Mutating a minibinder against a LysR-type protein

An arginine on a target helix marked this site, meeting both an acidic and a hydrophobic side chain of the starting binder. Beside it lay a nonpolar patch and a strand open to backbone pairing. The target was an HTH lysR-type domain-containing protein from Alphaproteobacteria, and the minibinder had 63 residues.

Target: MDLRQLRYFTAIVEQGSFSKAATKLRVAQPALSQHLRHMEDELGVALLHRGTRGVLPTEAGERLLLRARAILAEFAELRDSVRGEAAAPGGEVRIGLPGTVSEQFSVPLIQAARERYPAVRIRIAEAMSGFVLDWLRRGEVDLAVIYAISDPKGLGIHHILTEELCLFGPPALDAVKTPPGGTVTLAEAAAVDLILPGIGHGLRDQIDEAAAGVGATIQPAIEIESYTQIKRLAERGLGYGILPRMAVRAQEKAGLFQTWRIEQPSLYRKVYLAYSTERPMPAAARAIGQLSWEILRGLVSDESWTATLGEDGDPPALYG

Starting binder: RLRYFLRPDDGVTDDEFDELLDQVFDYPDRKGFDRGPYRDETFELEVEDGLTMRVRVIAEPDN

Folding the sequences together gives this model.
Amino acid sequence: MDLRQLRYFTAIVEQGSFSKAATKLRVAQPALSQHLRHMEDELGVALLHRGTRGVLPTEAGERLLLRARAILAEFAELRDSVRGEAAAPGGEVRIGLPGTVSEQFSVPLIQAARERYPAVRIRIAEAMSGFVLDWLRRGEVDLAVIYAISDPKGLGIHHILTEELCLFGPPALDAVKTPPGGTVTLAEAAAVDLILPGIGHGLRDQIDEAAAGVGATIQPAIEIESYTQIKRLAERGLGYGILPRMAVRAQEKAGLFQTWRIEQPSLYRKVYLAYSTERPMPAAARAIGQLSWEILRGLVSDESWTATLGEDGDPPALYG
Amino acid sequence: RLRYFLRPDDGVTDDEFDELLDQVFDYPDRKGFDRGPYRDETFELEVEDGLTMRVRVIAEPDN
């Protein structure tokens, strides 16, 4: 078993198809299949199986994939270290982002990376924060931006910024007596007709917990899981929502929504930059991590992103 | 008083969702919900291609 076979195996899993992997690797598909069978024969276990959505790793294949990515990364780092630190970073960097983060961050990142690291190719993958975290743990991305952290084991995690949640609704509704742009208590927000996700959604659970702390009960007039559909229902005058102000900024600027700050208590969401501490970080990933940290914090500092800066200093693994 | 729980099928578009909303919010009047102290009804609304939205409506008395 050798580095070429590890690259072949990794490509098959990432493409979900022997034919797509063969095309990307520019090898004949029968040769690719033969290399995989040779690996399975040598290891004495199956590494892949046919799932409902294409080719998937077995449990043994998952273990190999994690280790194969680490070995390939270390080999690339070896080559970079021999050429010296003056060599420009290059290669592919994969970064996982929640969609709301990607909307504000992806274009600035790509523009800055083209100027400062022209040999680096960035791949952005978008999903909900929980999936992004899972991708990071599996080595499917090199860097991630995430919201919630239940288990920090094996990760470097650094607080970039904090967003405040706000109450919002269309101008046609008049259930909030405080003028738009003013402040309401959480108890006051709980008393209007709310449109929120159901119990078990992270946003809903945070709001419920905070409301219980001040003796208020959240009982939404409408429950629906999609933030897009929450905003559409609010536009139709069917209720108010609670989201980060950045999530409704476009509608607010267009005059479709008015917003209020919430206090007693205020509601906050922390945003983190994360990376694995269980695998070597390639030089290109380190460079993009530094750039990402600087850009995200810069967007807060220049008020392009409505938030406050996080309290953590520069991440040691990126700058040390 | 009235609480709605909306669950559209995967694949229902935003335009299809909007088209169903009048039916959702007209339902309590059509069924006379204001005539009783408590109602809890679940139904499905269909778009053209067999996709649905499941709706639950609860009417609770004022206290």
């Amino acid at each position: 078993m050798d580095l070429r076979q590890l690259r072949y195996f990794t490509a098959i899993v990432e493409q979900g198809s022997f034919s797509k992997a063969a095309t990307k690797l520019r090898v004949a598909q029968p040769a690719l299949s033969q290399h995989l069978r040779h690996m399975e024969d040598e290891l004495g276990v199956a590494l892949l199986h046919r799932g409902t959505r294409g080719v998937l790793p077995t449990e043994a294949g998952e273990r190999l994939l994690l280790r194969a990515r680490a070995i390939l990364a270390e080999f690339a780092e070896l080559r970079d270290s021999v050429r010296g630190e003056a060599a420009a970073p290059g290669g592919e960097v994969r970064i996982g982002l929640p969609g709301t983060v990607s909307e504000q961050f992806s274009v600035p990142l790509i523009q800055a990376a083209r100027e400062r690291y022209p040999a680096v190719r960035i791949r952005i993958a978008e999903a909900m924060s929980g999936f992004v975290l899972d991708w990071l743990r599996r080595g499917e991305v090199d860097l991630a931006v995430i919201y919630a952290i239940s288990d920090p084991k094996g990760l470097g995690i650094h607080h970039i910024l904090t967003e405040e949640l706000c109450l919002f609704g269309p101008p046609a509704l008049d259930a909030v007596k405080t003028p738009p742009g003013g402040t309401v208590t959480l108890a006051e927000a709980a008393a209007v007709d709310l449109i929120l996700p159901g119990i078990g959604h992270g946003l809903r659970d945070q709001i419920d917990e905070a409301a219980a702390g001040v003796g208020a009960t959240i009982q939404p007039a409408i429950e629906i899981e999609s933030y897009t559909q929450i905003k559409r229902l609010a536009e139709r005058g069917l209720g108010y929502g609670i989201l980060p102000r950045m999530a409704v900024r476009a509608q607010e600027k267009a005059g479709l929504f008015q917003t209020w700050r919430i206090e007693q208590p205020s509601l906050y969401r922390k945003v983190y930059l994360a990376y694995s501490t269980e695998r070597p970080m390639p030089a290109a990933a380190r460079a993009i991590g530094q750039l990402s940290w600087e850009i995200l914090r810069g967007l807060v500092s220049d008020e392009s992103w409505t938030a406050t800066l996080g309290e953590d200093g520069d991440p040691p693994a990126l700058y040390g | 008083r009235l609480r709605y729980f909306l669950r559209p099928d995967d694949g229902v578009t935003d335009d299809e969702f909007d088209e169903l909303l009048d039916q959702v919010f007209d339902y309590p009047d059509r069924k006379g919900f204001d005539r009783g102290p408590y109602r809890d009804e679940t139904f499905e609304l269909e778009v053209e291609d067999g996709l649905t939205m499941r709706v639950r409506v609860i009417a609770e008395p004022d206290n």

All structures and binding outcomes here were computed rather than measured.

The binder's first strand paired with target Ala221 and Glu223. Its helix laid Phe17, Leu21 and Phe25 around target Leu233, while its aspartates faced target Arg232 and that arginine, Arg236. Each mutant was made from the best design so far, called the parent.

E60F replaced binder Glu60, a third-strand residue that grazed target Gln219. Against the parent, it was predicted to tie on binding and was dropped. Phe60 found no lasting contact, suggesting that the ring had little to bury itself against.

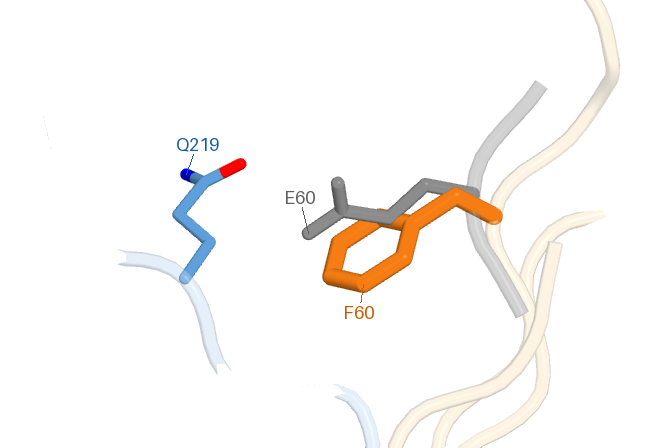
E60F near target Gln219, with the old side chain gray, the new one orange and the target blue. Dashes in these pictures mark polar contacts in a single prediction; the text counts only contacts that most of the models share.

L21I changed the binder's helical Leu21, which rested against target Leu233 and Arg236. This mutant was predicted to bind more tightly and became the parent. Ile21 kept both partners. Binder Asp14 gained a salt bridge to Arg232, Asp18 gained one to Arg236, and Phe17 reached Arg232, while Phe25 left Leu233. The β-branched side chain may have seated the helix better against the target's arginines.

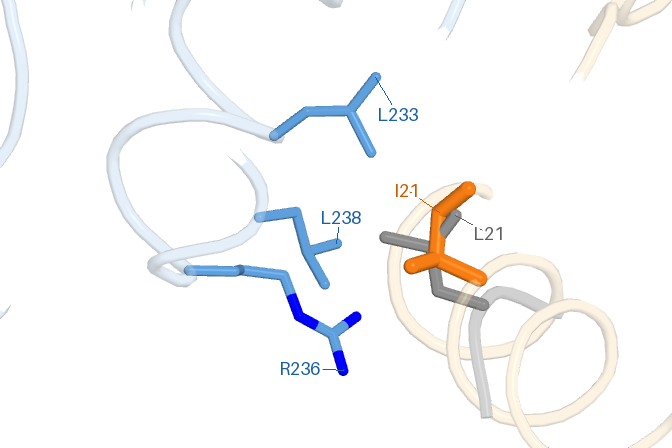
L21I with target Leu233, Arg236 and Leu238.

R1K+Y4I altered the binder's first strand, where Arg1 brushed target Asp193, and Tyr4 touched Ile222 while pairing with Ala221 and Glu223. Predicted binding held steady, and the parent stayed. Lys1 had no stable contact, Ile4 lacked the Ile222 contact, and binder Arg3 lost its hydrogen bond to target Pro220. The backbone pairing survived and probably mattered more than the ring.

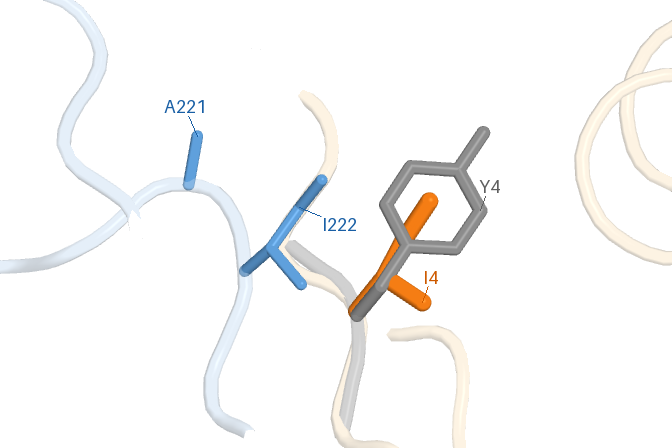
Y4I with target Ala221 and Ile222.

D14E+I21Q lengthened binder Asp14, salt-bridged to target Arg232, and made Ile21 polar where it met target Leu233 and Arg236. The pair was a large predicted setback and was discarded. Glu14 kept its bridge, and Gln21 kept its neighbors and hydrogen-bonded to Arg236. However, binder Asp18 lost its salt bridge and backbone hydrogen bond to Arg236, and Phe17 left Arg232. An amide on the nonpolar patch was a plausible cause, though neither mutation was tried alone.

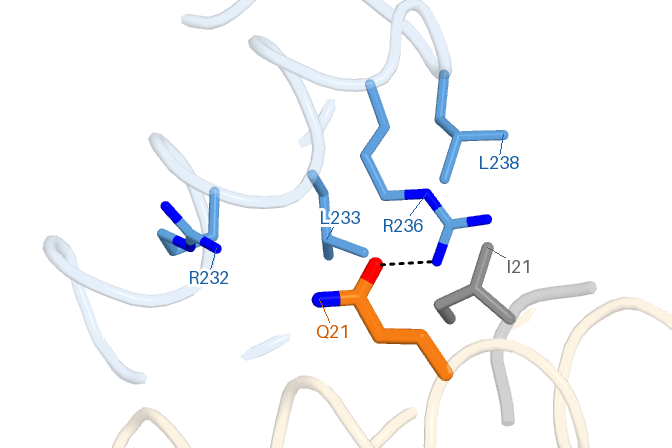
I21Q with target Arg232, Leu233, Arg236 and Leu238.

F17W+D22A enlarged binder Phe17, nestled among target Ile224, Gln229, Arg232 and Leu233, and removed the Asp22 carboxylate that paired with target Arg236. Together they severely impaired modelled binding and were not kept. Trp17 hydrogen-bonded to Gln229 but lost Ile224, as did binder Pro8. Ala22 held no contact, and binder Asp18 lost its backbone bond to Arg236. An oversized ring, the missing charge or both could have been responsible.

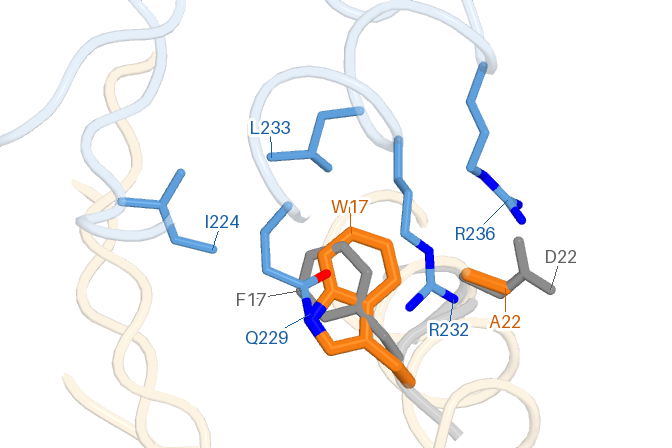
F17W+D22A with target Ile224, Gln229, Arg232, Leu233 and Arg236.

Y4H+D22I replaced the binder's strand-pairing Tyr4, beside target Ile222, and Asp22, the partner of target Arg236. Against the parent, it lost heavily on predicted binding and was set aside. The binder could not be placed reliably, so its new contacts were unknown. Losing Asp22, as in the previous mutant, suggested that the salt bridge mattered, but histidine may have contributed.

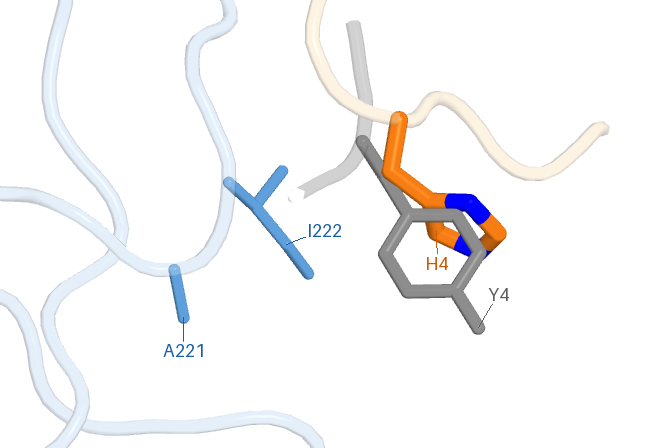
Y4H with target Ala221 and Ile222.

E46K+D49S changed Glu46 in the binder's second strand and Asp49 in a loop, neither in sustained contact with the target. The mutant was computed to bind more tightly and became the parent. Lys46 and Ser49 also stayed off the interface, so contacts did not explain the gain. Reducing the binder's excess negative charge may have helped.

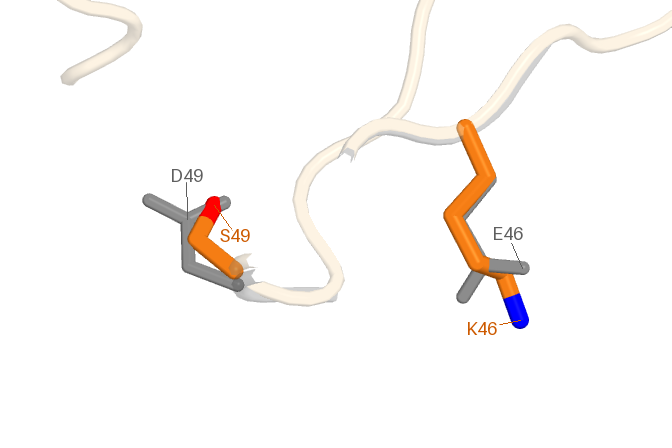
E46K+D49S, with no target residue near enough to draw.

F5L trimmed binder Phe5, which lay against target Glu223 along the paired strands. The computed verdict was no change, and Phe5 stayed. Leu5 still met Glu223, although binder Arg3 slipped off target Gln219. An aromatic ring seemed unnecessary here.

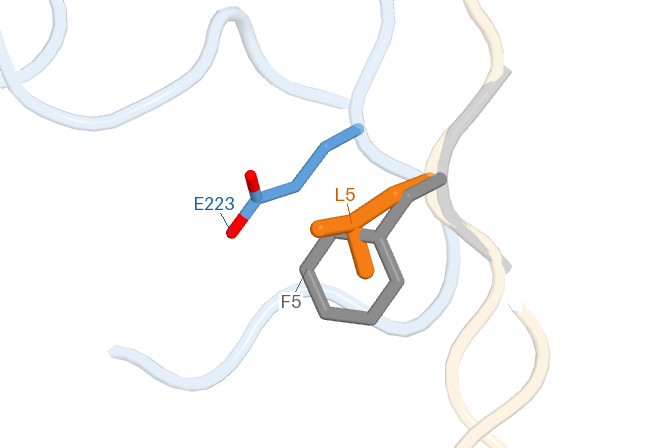
F5L with target Glu223.

P28V+V47A replaced Pro28 in the binder's helix and Val47 in its second strand, both without regular target contact. It was a predicted improvement and was carried forward. Neither new residue engaged the target, and binder Phe25 lost touch with target Ile222, leaving the gain unexplained by contacts. Proline lacks the backbone NH that helices use for hydrogen bonding, so removing it may have steadied the fold, but its effect was not separated from that of V47A.

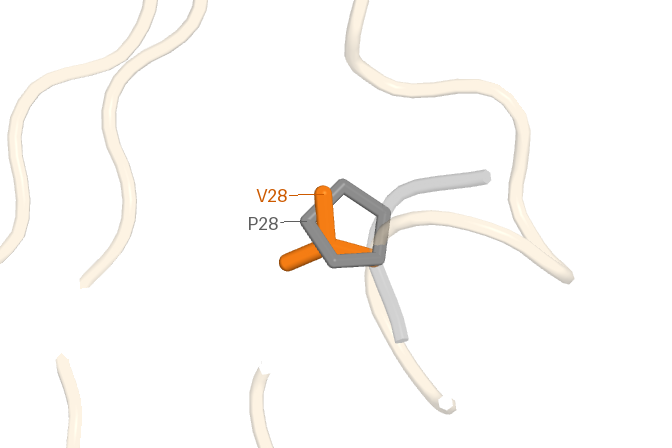
P28V, with no target residue close enough to show.

F25L+D29E changed two binder helix residues: Phe25, which leaned on target Leu238, and Asp29, which had no stable partner. The mutations had little effect on predicted binding and were dropped. Leu25 only skimmed target Arg236 and Leu238, and Glu29 stayed free, suggesting that close packing at position 25 added little.

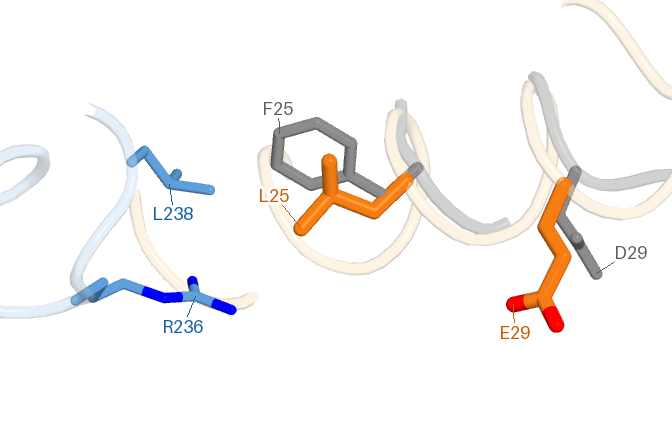
F25L+D29E with target Arg236 and Leu238.

E16D shortened binder Glu16, a helix residue with no persistent target contact. It tied with the parent on computed binding and was not adopted. Asp16 kept the charge and likewise stayed off the target, which probably explained the tie.

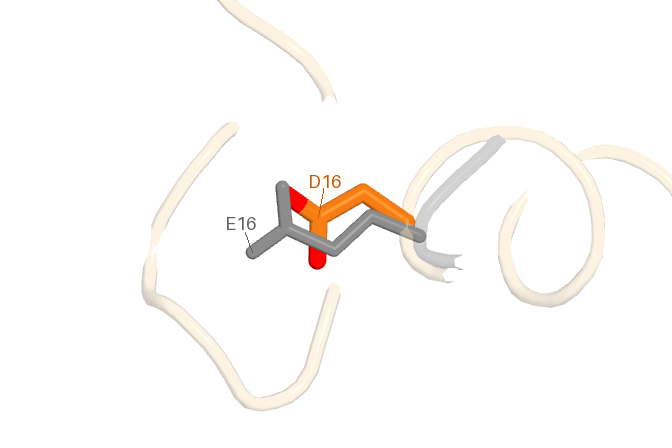
E16D, with no target residue within drawing range.

F25L alone revisited the binder ring that lay on target Leu238. This mutant was expected to bind about as tightly as the parent, which was retained. Leu25 kept the Leu238 contact, so a smaller hydrophobe apparently sufficed. Binder Asp14 lost its packing and salt bridge with target Arg232, hinting that this link was dispensable.

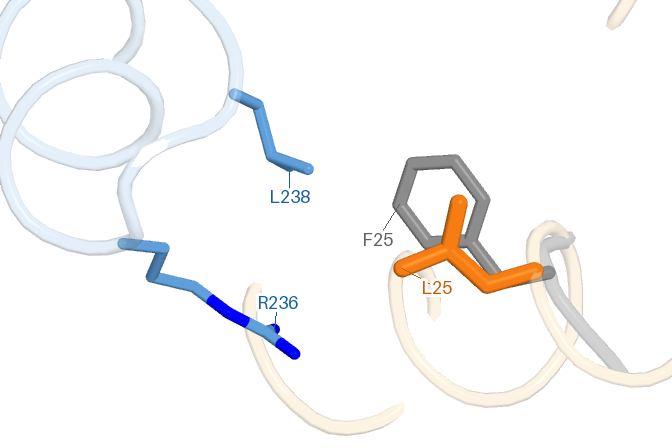
F25L with target Arg236 and Leu238.

Y4V+F17Y shrank the binder's strand-pairing Tyr4, next to target Ile222, and added a hydroxyl to Phe17, which touched target Ile224, Gln229 and Leu233. Predicted binding worsened sharply, and the parent stood. No trustworthy placement emerged from which to read contacts. Since position 4 had tolerated the similarly branched isoleucine, suspicion fell on a hydroxyl in largely nonpolar surroundings, though valine could not be cleared.

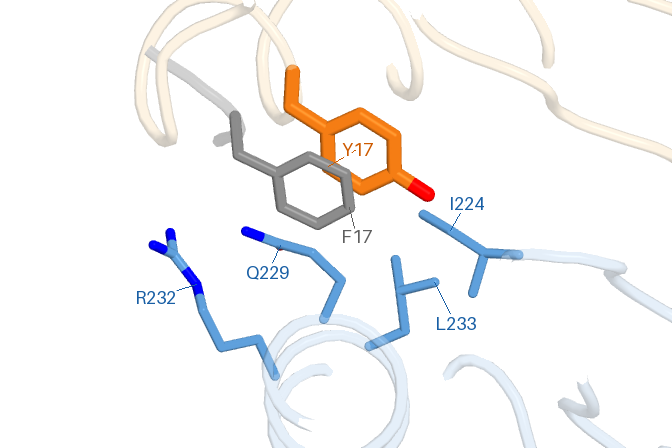
F17Y with target Ile224, Gln229, Arg232 and Leu233.

D29E alone lengthened binder Asp29, on the helix but outside the interface. It was a wash in the predictions and was left out. Glu29 also found no lasting partner, consistent with a conservative swap away from the site.

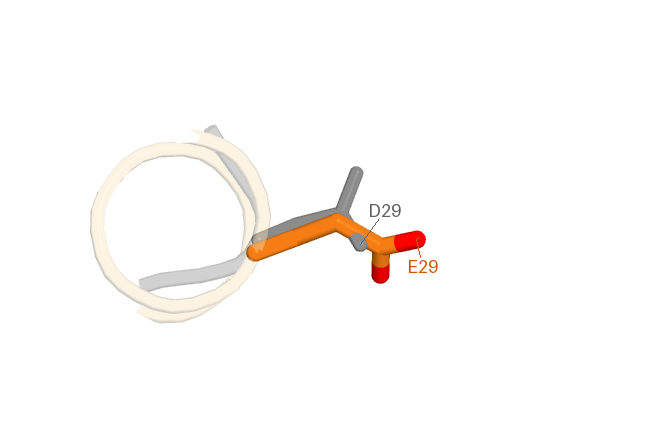
D29E, with no target residue near enough to appear.

The best design overall was the P28V+V47A mutant, carrying L21I+P28V+E46K+V47A+D49S in all. It was predicted to bind far better than the start, with a confidently modelled interface.

Final binder: RLRYFLRPDDGVTDDEFDELIDQVFDYVDRKGFDRGPYRDETFELKAESGLTMRVRVIAEPDN

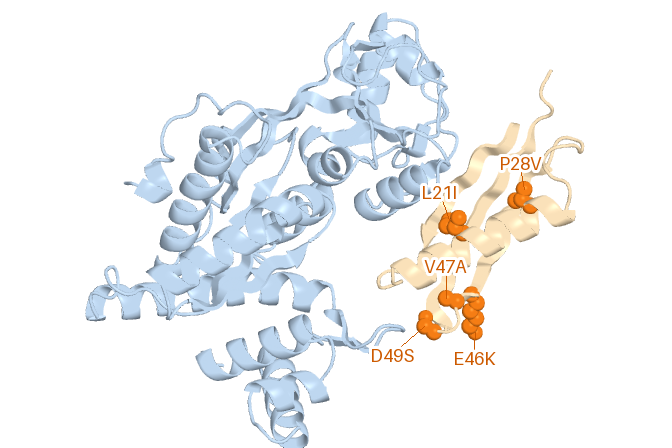
The final complex, with the target pale blue, the binder pale orange and side chains that differ from the start as orange spheres.

The predictions favored a binder strand whose backbone at positions 4 and 6 paired with target Ala221 and Glu223, with Leu6 covering target Ile222 and Ile224. On the binder helix, they favored isoleucine over leucine at 21, Phe17 on the nonpolar patch, and Asp18 and Asp22 facing target Arg236, although Leu6 and Asp18 were never varied. Binder positions 4, 5 and 25 accepted isoleucine, leucine and leucine respectively, and some changes away from the interface helped. The predictions argued against a polar residue at 21, a larger or hydroxylated ring at 17, and removing the acid at 22, with each warning resting on paired mutations.